# Side-chain swaps in a minibinder against a Bacteroides Fic family protein

The target was a Fic family protein from Bacteroides, possibly a single domain of it.

Target sequence: MVEKEHLSTTQVENLIAVIGENTYSVTEMMEKLQLNNRRYFTKEYLKIAVTEGQVEPIYPESPNHPRQKYRLTDKGKGLLQ

Starting binder sequence: MSEARRILRMLGRAIREAREGTSSLRELERRKKRIKRLMKKHPIDPNFYIILKANLEELEKAIKKLKKKLSQ

The two are predicted to dock like this:
């Protein structure tokens, strides 16, 4: 084990840890992480986690769905173990 | 760090079991009490403590739902 944590890795790990077994909207994730800046959260947490296949939208066919929420993939859950 | 992640895993397991109904209410309450003790006993990074608190709140909600379901 060479390197455990990286700044962006820590943020994504915290997002994964806060989601856990839940399904959350962007607003809910930000509230639980006590973050106020939506653009920063989307860019530095959510988009990275989704691109890495760790988090997925529940309505993938409708990216701007007004009730969009996010959950961990199996890959994301593996990072908690 | 490794103790904080262990507590997180305990929380995740308890939440899942409460939602699936695969653990008794008594067992879930006992696990919640143990988790709370571990959170007080060990020094935990404040930023990670926020995450643990959020998951503990979800466990409390899941137990409350289970109590309501069993009372019907």
């Amino acid at each position: 084990m060479v390197e455990k944590e990286h700044l962006s890795t820590t943020q994504v790990e915290n997002l994964i840890a806060v989601i856990g077994e839940n399904t959350y909207s962007v607003t809910e994730m930000m509230e639980k992480l006590q973050l106020n800046n939506r653009r920063y959260f989307t860019k530095e947490y959510l988009k990275i986690a989704v691109t890495e296949g760790q988090v997925e939208p529940i309505y993938p066919e409708s990216p701007n769905h007004p009730r969009q929420k996010y959950r961990l993939t199996d890959k994301g859950k593996g990072l908690l173990q | 760090m490794s103790e904080a992640r262990r507590i997180l895993r305990m929380l995740g397991r308890a939440i899942r079991e409460a939602r699936e109904g695969t653990s008794s209410l008594r067992e879930l309450e006992r696990r919640k009490k143990r988790i709370k003790r571990l959170m007080k006993k060990h020094p935990i990074d404040p930023n990670f403590y926020i995450i643990l608190k959020a998951n503990l709140e979800e466990l409390e909600k899941a137990i409350k739902k289970l109590k309501k379901k069993l009372s019907q």

All structures and outcomes below come from computational prediction and assessment of the interface, not from measurement.

## N55→M

With the starting binder as the reference, N55→M in helix 3 gave a poorer predicted binder. The asparagine had hydrogen-bonded to the backbone of target A17, whereas the methionine design could not be placed reliably on the target. Methionine has no amide to make that bond, which may explain the loss. The reference was kept.

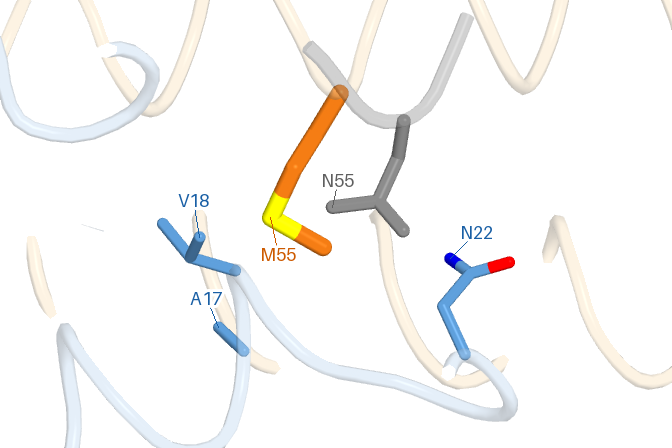
N55→M near target A17, V18 and N22, with the old side chain in gray, the new one in orange and target residues in blue. In every panel, a dashed line is a polar contact in that particular model; some don't hold up in repeat predictions, and the text doesn't count them.

## A54→Y

A54→Y, also in helix 3, was computed to be unfavorable. The alanine had rested against target K32, and with tyrosine the model found no dependable binding arrangement. An aromatic ring may have been too large for the space beside that lysine. The starting binder remained the reference.

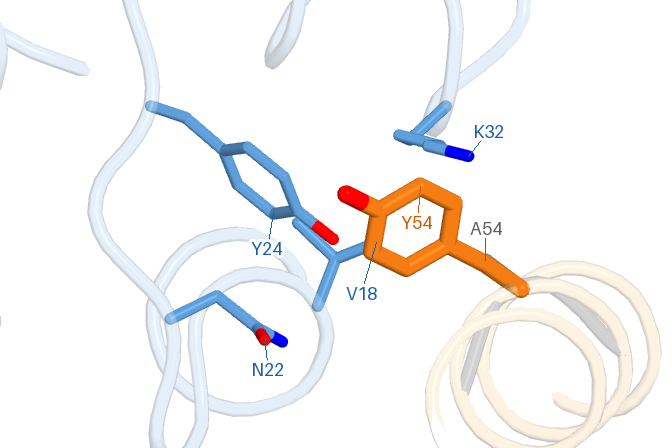
A54→Y laid onto the earlier design's pose, with target V18, N22, Y24 and K32.

## I51→A

Predicted binding was greatly improved by I51→A in helix 3. The isoleucine had touched target N14, A17, V18 and L33, while alanine kept only A17 and V18. Elsewhere, binder L8 gained packing on target L80 and binder R16 on target E21, although binder E58 lost its salt bridge to target K32.

A smaller side chain probably let the binder sit more comfortably against the target helix. This design became the reference.

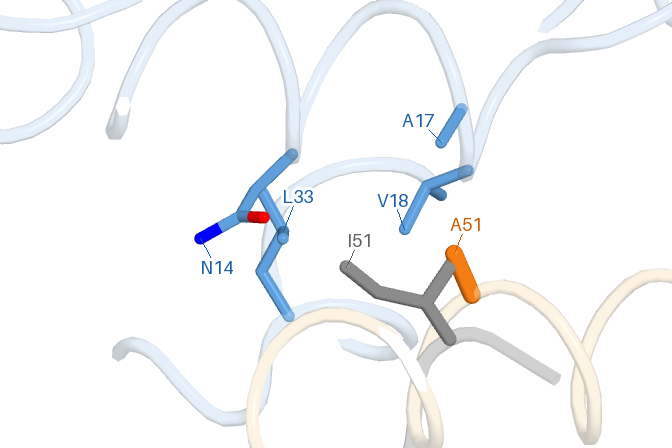
I51→A with target N14, A17, V18 and L33.

## R9→M

R9→M in helix 1 left predicted binding essentially unchanged. Arginine had lain against target L80 and Q81, and methionine retained the Q81 contact. Neither the positive charge nor this contact with L80 appeared important. The swap was not carried forward.

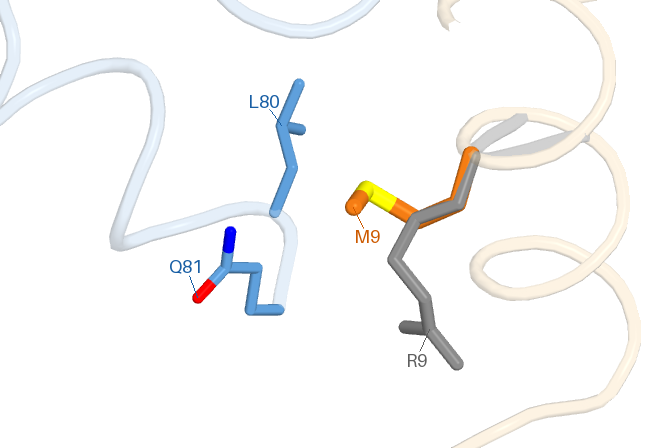
R9→M with target L80 and Q81.

## A51→L

The A51→L design was a much poorer predicted binder. Alanine had fitted against target A17 and V18, but leucine left the binder's placement uncertain. Together with the earlier isoleucine result, this suggested that helix 3 approached the target too closely here to suit a large aliphatic side chain. A51 stayed.

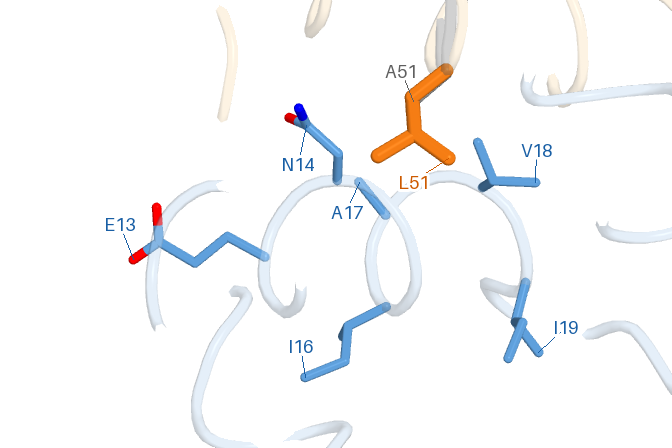
A51→L laid onto the earlier design's pose, with target E13, N14, I16, A17, V18 and I19.

## R16→H

R16→H in helix 1 was predicted to destabilize the complex severely. The arginine had both packed against target loop residue E21 and formed a salt bridge with it. The histidine design yielded no trustworthy model of the complex. Being shorter and mostly neutral, histidine was probably a poor partner for the glutamate, and R16 was retained.

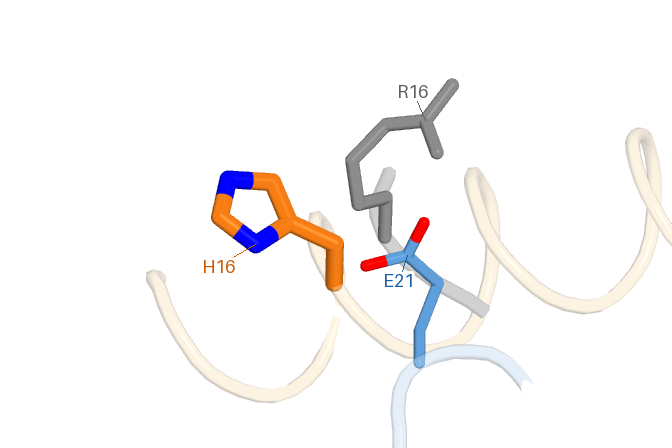
R16→H with target E21.

## N47→I

Predicted binding was weaker with N47→I in helix 3. Asparagine had only grazed target N14, whereas isoleucine packed against T10 and N14. However, binder L8 lost its packing on target L80, and binder R16 its packing on target E21. Added bulk at this polar patch may have shifted the binder at the expense of more useful contacts. The reference stood.

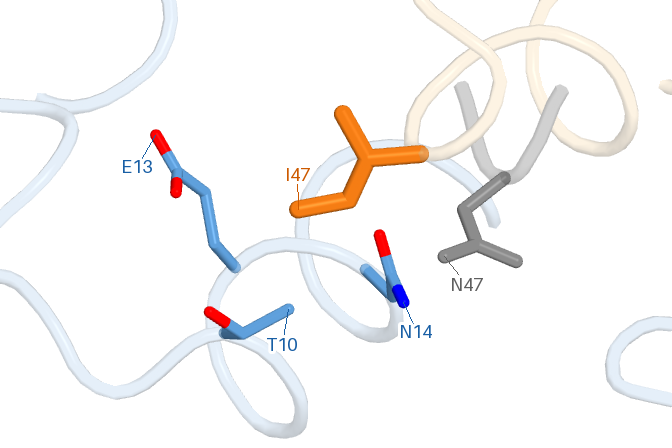
N47→I with target T10, E13 and N14.

## L8→I

L8→I in helix 1 reduced predicted binding. Leucine had touched both target A17 and L80, but isoleucine reached only L80. Binder R16 also lost its packing on target E21, and binder E58 its hydrogen bond to target Y24. Isoleucine branches closer to the backbone, so it may have covered this hydrophobic surface less fully. The swap was dropped.

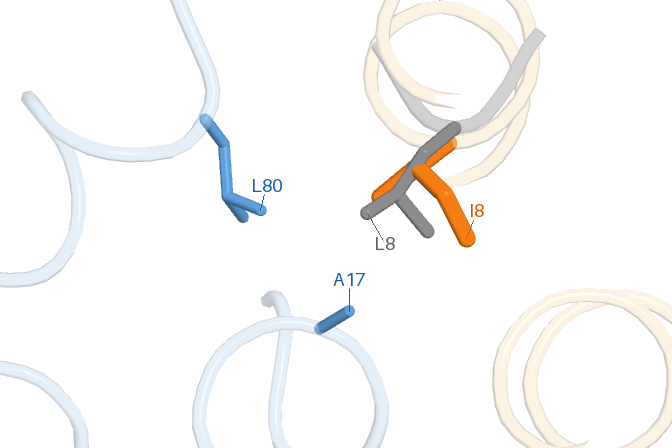
L8→I with target A17 and L80.

## E58→D

E58→D in helix 3 was computed to be strongly unfavorable. Glutamate had packed against target N22 and hydrogen-bonded to target Y24, while the aspartate design had no reliably predicted position. The swap preserved the charge but removed a methylene, pointing to reach and geometry as the likely requirements. E58 was kept.

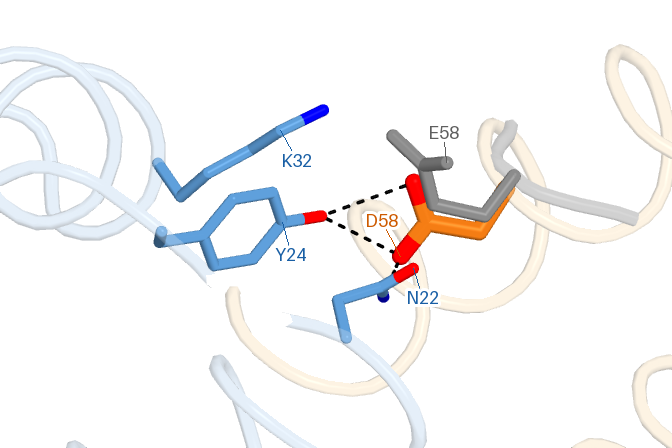
E58→D with target N22, Y24 and K32.

## L8→W

L8→W in helix 1 produced a much better predicted binder. Where leucine had touched target A17 and L80, tryptophan extended the packing to I16, G20 and the strand residue L72, and hydrogen-bonded to the A17 backbone. Binder R5 and F48 both gained packing on target L80, although R5 lost a hydrogen bond to the backbone of target L79.

The broad indole ring apparently filled a hydrophobic site that leucine and isoleucine had only partly covered, and its NH offered a donor that both lacked. This design, carrying W8 and A51, became the reference.

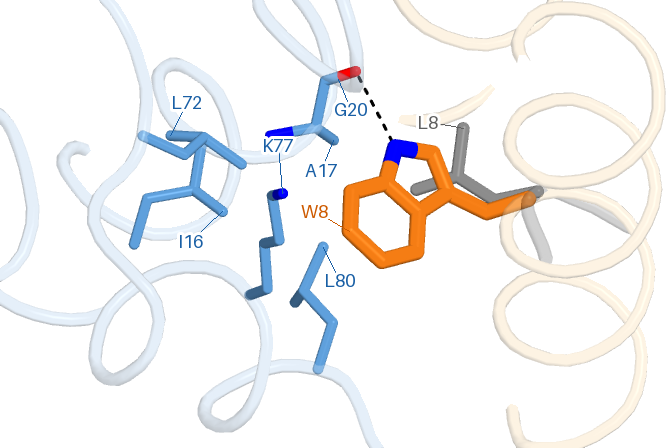
L8→W with target I16, A17, G20, L72, K77 and L80.

## A54→V

A54→V in helix 3 was predicted to stabilize the complex. Like alanine, valine packed against target K32, while binder E57 lost its salt bridge to that lysine. The contacts alone did not explain the gain. Valine may have covered the lysine's hydrocarbon stem better without the crowding suspected for tyrosine. V54 joined W8 and A51 in the new reference.

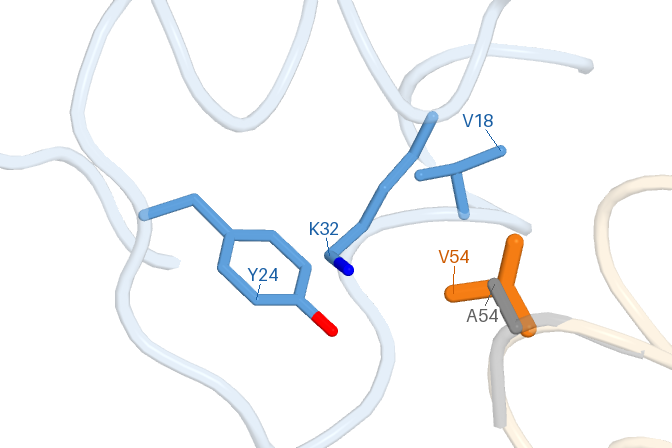
A54→V with target V18, Y24 and K32.

## G12→Q

Predicted binding was reduced by G12→Q in helix 1. Glycine had made only marginal contact with target E21. Glutamine packed against target G20 and E21 and hydrogen-bonded to the E21 backbone, and binder R9 gained a bond to the backbone of target L80. Binder W8, however, lost contact with target G20. The glutamine may have competed with tryptophan for space at the loop, outweighing the added bonds. G12 stayed.

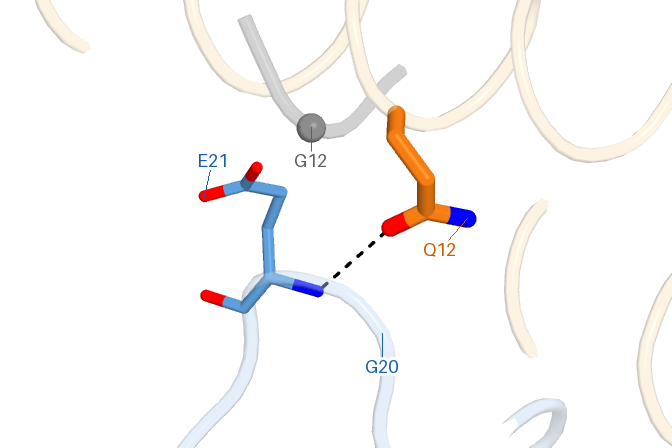
G12→Q with target G20 and E21.

## N55→M, revisited

On the current reference, N55→M made predicted binding far weaker. By now the helix 3 asparagine hydrogen-bonded to target N22 as well as to the backbones of A17 and V18. Methionine again left the complex without a credible arrangement. It could not reproduce this network, which probably anchored the binder where the target helix gave way to a loop. The reference did not change.

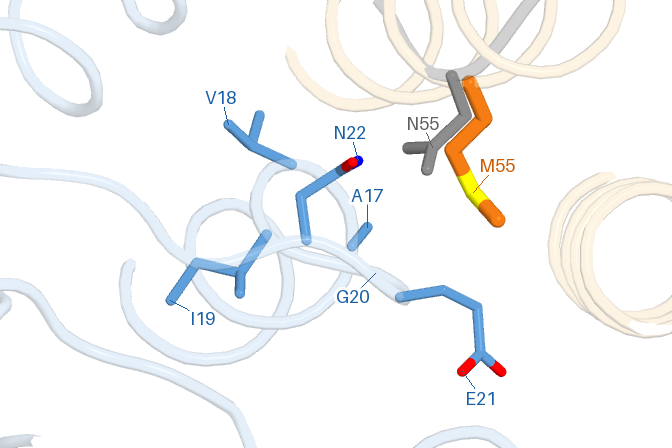
N55→M with target A17, V18, I19, G20, E21 and N22.

## I50→V

Predicted binding was about the same after I50→V in helix 3. Isoleucine had brushed target K32 and Q34, and valine brushed only K32, while binder R16 gained packing on target E21. Position 50 seemed peripheral enough for a small trim to matter little. The reference kept I50.

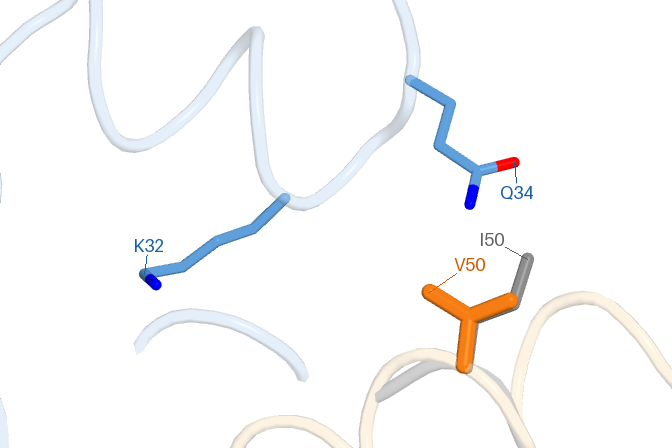
I50→V with target K32 and Q34.

## F48→H

F48→H in helix 3 gave a far poorer predicted binder. Phenylalanine had packed against target A17 and L80, the same residues that binder W8 touched. Histidine lost both and made only a faint contact with target N14. Its smaller, more polar ring was probably ill suited to this hydrophobic cluster, and F48 was retained.

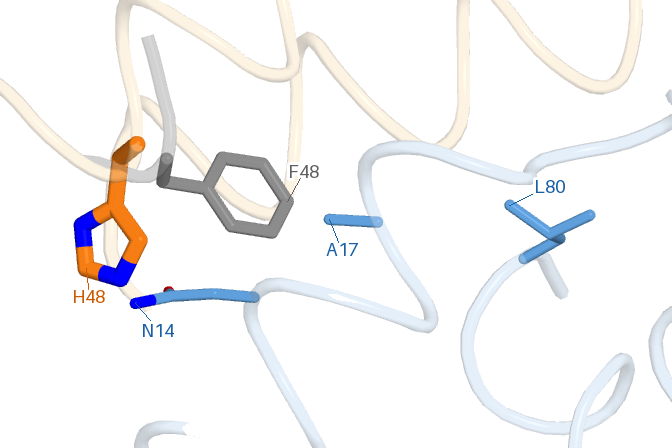
F48→H with target N14, A17 and L80.

## E58→D, revisited

Applied to the current reference, E58→D sharply reduced predicted binding. Glutamate had packed against target N22 and Y24 and hydrogen-bonded to Y24. Aspartate bonded to both and still packed against N22, but lost the packing on Y24. Binder N55 also lost its bonds to target N22 and the V18 backbone.

The shorter acid may have reached its partners only by disturbing the neighboring asparagine's network. The swap was not kept.

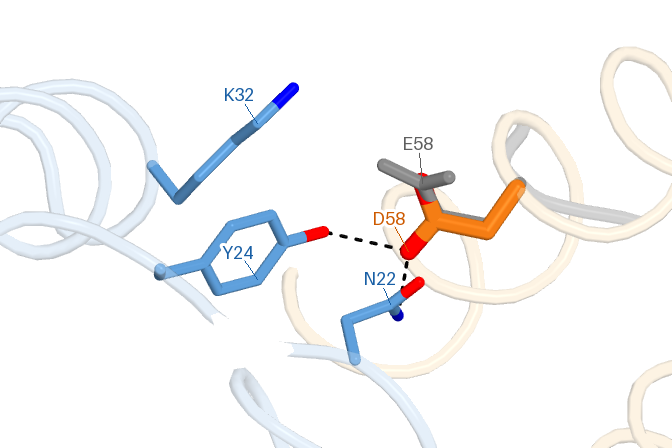
E58→D with target N22, Y24 and K32.

## R5→M

R5→M in helix 1 was computed to be highly unfavorable. Both arginine and methionine packed against target L80, but binder F48 lost its own contact with L80 after the swap. Arginine may have helped to hold the hydrophobic cluster in position, although the contacts did not fully account for so large an effect. R5 stayed.

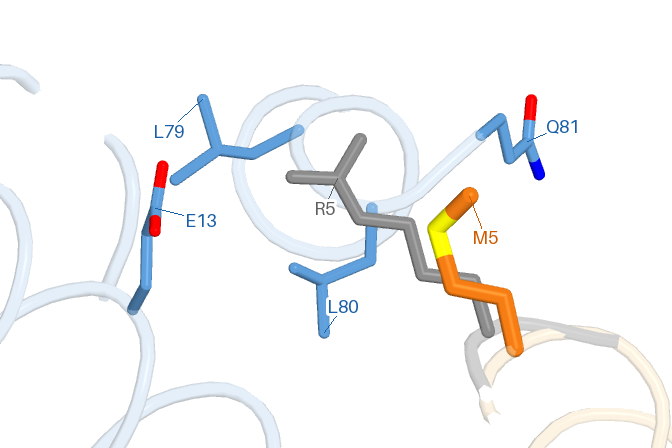
R5→M with target E13, L79, L80 and Q81.

## N55→K

N55→K in helix 3 was predicted to destabilize the complex greatly. Asparagine had bonded to target N22 and the A17 and V18 backbones, whereas the lysine design could not be positioned with confidence. Lysine can donate hydrogen bonds, but it is long and charged. Taken with the methionine results, this suggested a need for a compact, neutral amide. The reference was retained.

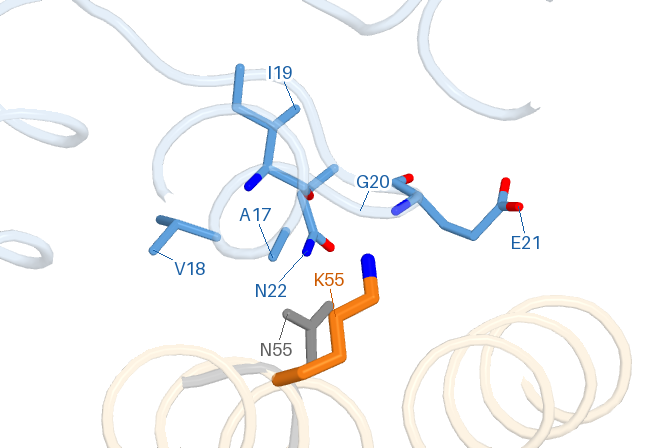
N55→K laid onto the earlier design's pose, with target A17, V18, I19, G20, E21 and N22.

## The final design

The best design carried L8→W, I51→A and A54→V. It was a far better predicted binder than the starting sequence, and its interface was modelled with confidence.

Final binder sequence: MSEARRIWRMLGRAIREAREGTSSLRELERRKKRIKRLMKKHPIDPNFYIALKVNLEELEKAIKKLKKKLSQ

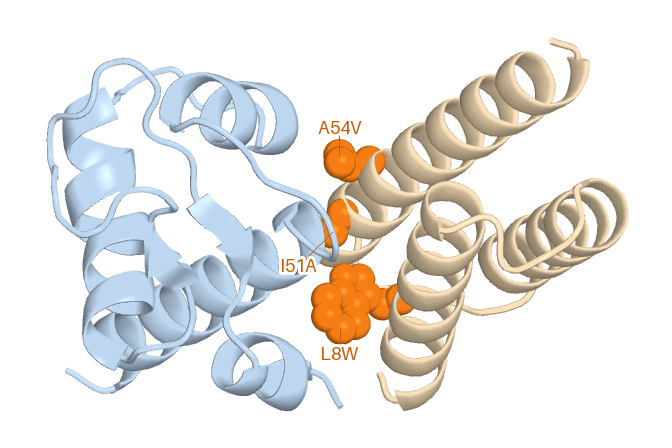
The whole final complex, with the target in pale blue, the binder in pale orange and the side chains that differ from the start as orange spheres.

## What this target wants from a binder

The predictions favored a hydrophobic cluster around target A17 and L80. Tryptophan at binder position 8 extended it to target G20 and L72 and bonded to the A17 backbone, with binder F48 and R5 packing alongside. Isoleucine at 8, histidine at 48 and methionine at 5 were all disfavored.

Close to the target, the models preferred small binder side chains: alanine at 51 against target A17 and V18, and glycine at 12 beside the loop. Position 54, against target K32, suited valine but not tyrosine. Isoleucine at 47 and glutamine at 12 added contacts yet weakened predicted binding.

Around the target's loop, the predictions favored polar groups of the right length. These were binder N55 for the A17 and V18 backbones and N22, binder E58 for Y24, and binder R16 for the salt bridge to E21. Methionine or lysine at 55, aspartate at 58 and histidine at 16 were the swaps to avoid. Binder R19 also bonded to target N22 and the E21 backbone, but was never varied.

Binder positions 9 and 50 tolerated the swaps tried, and salt bridges to target K32 appeared dispensable, since designs that lost them were still better predicted binders.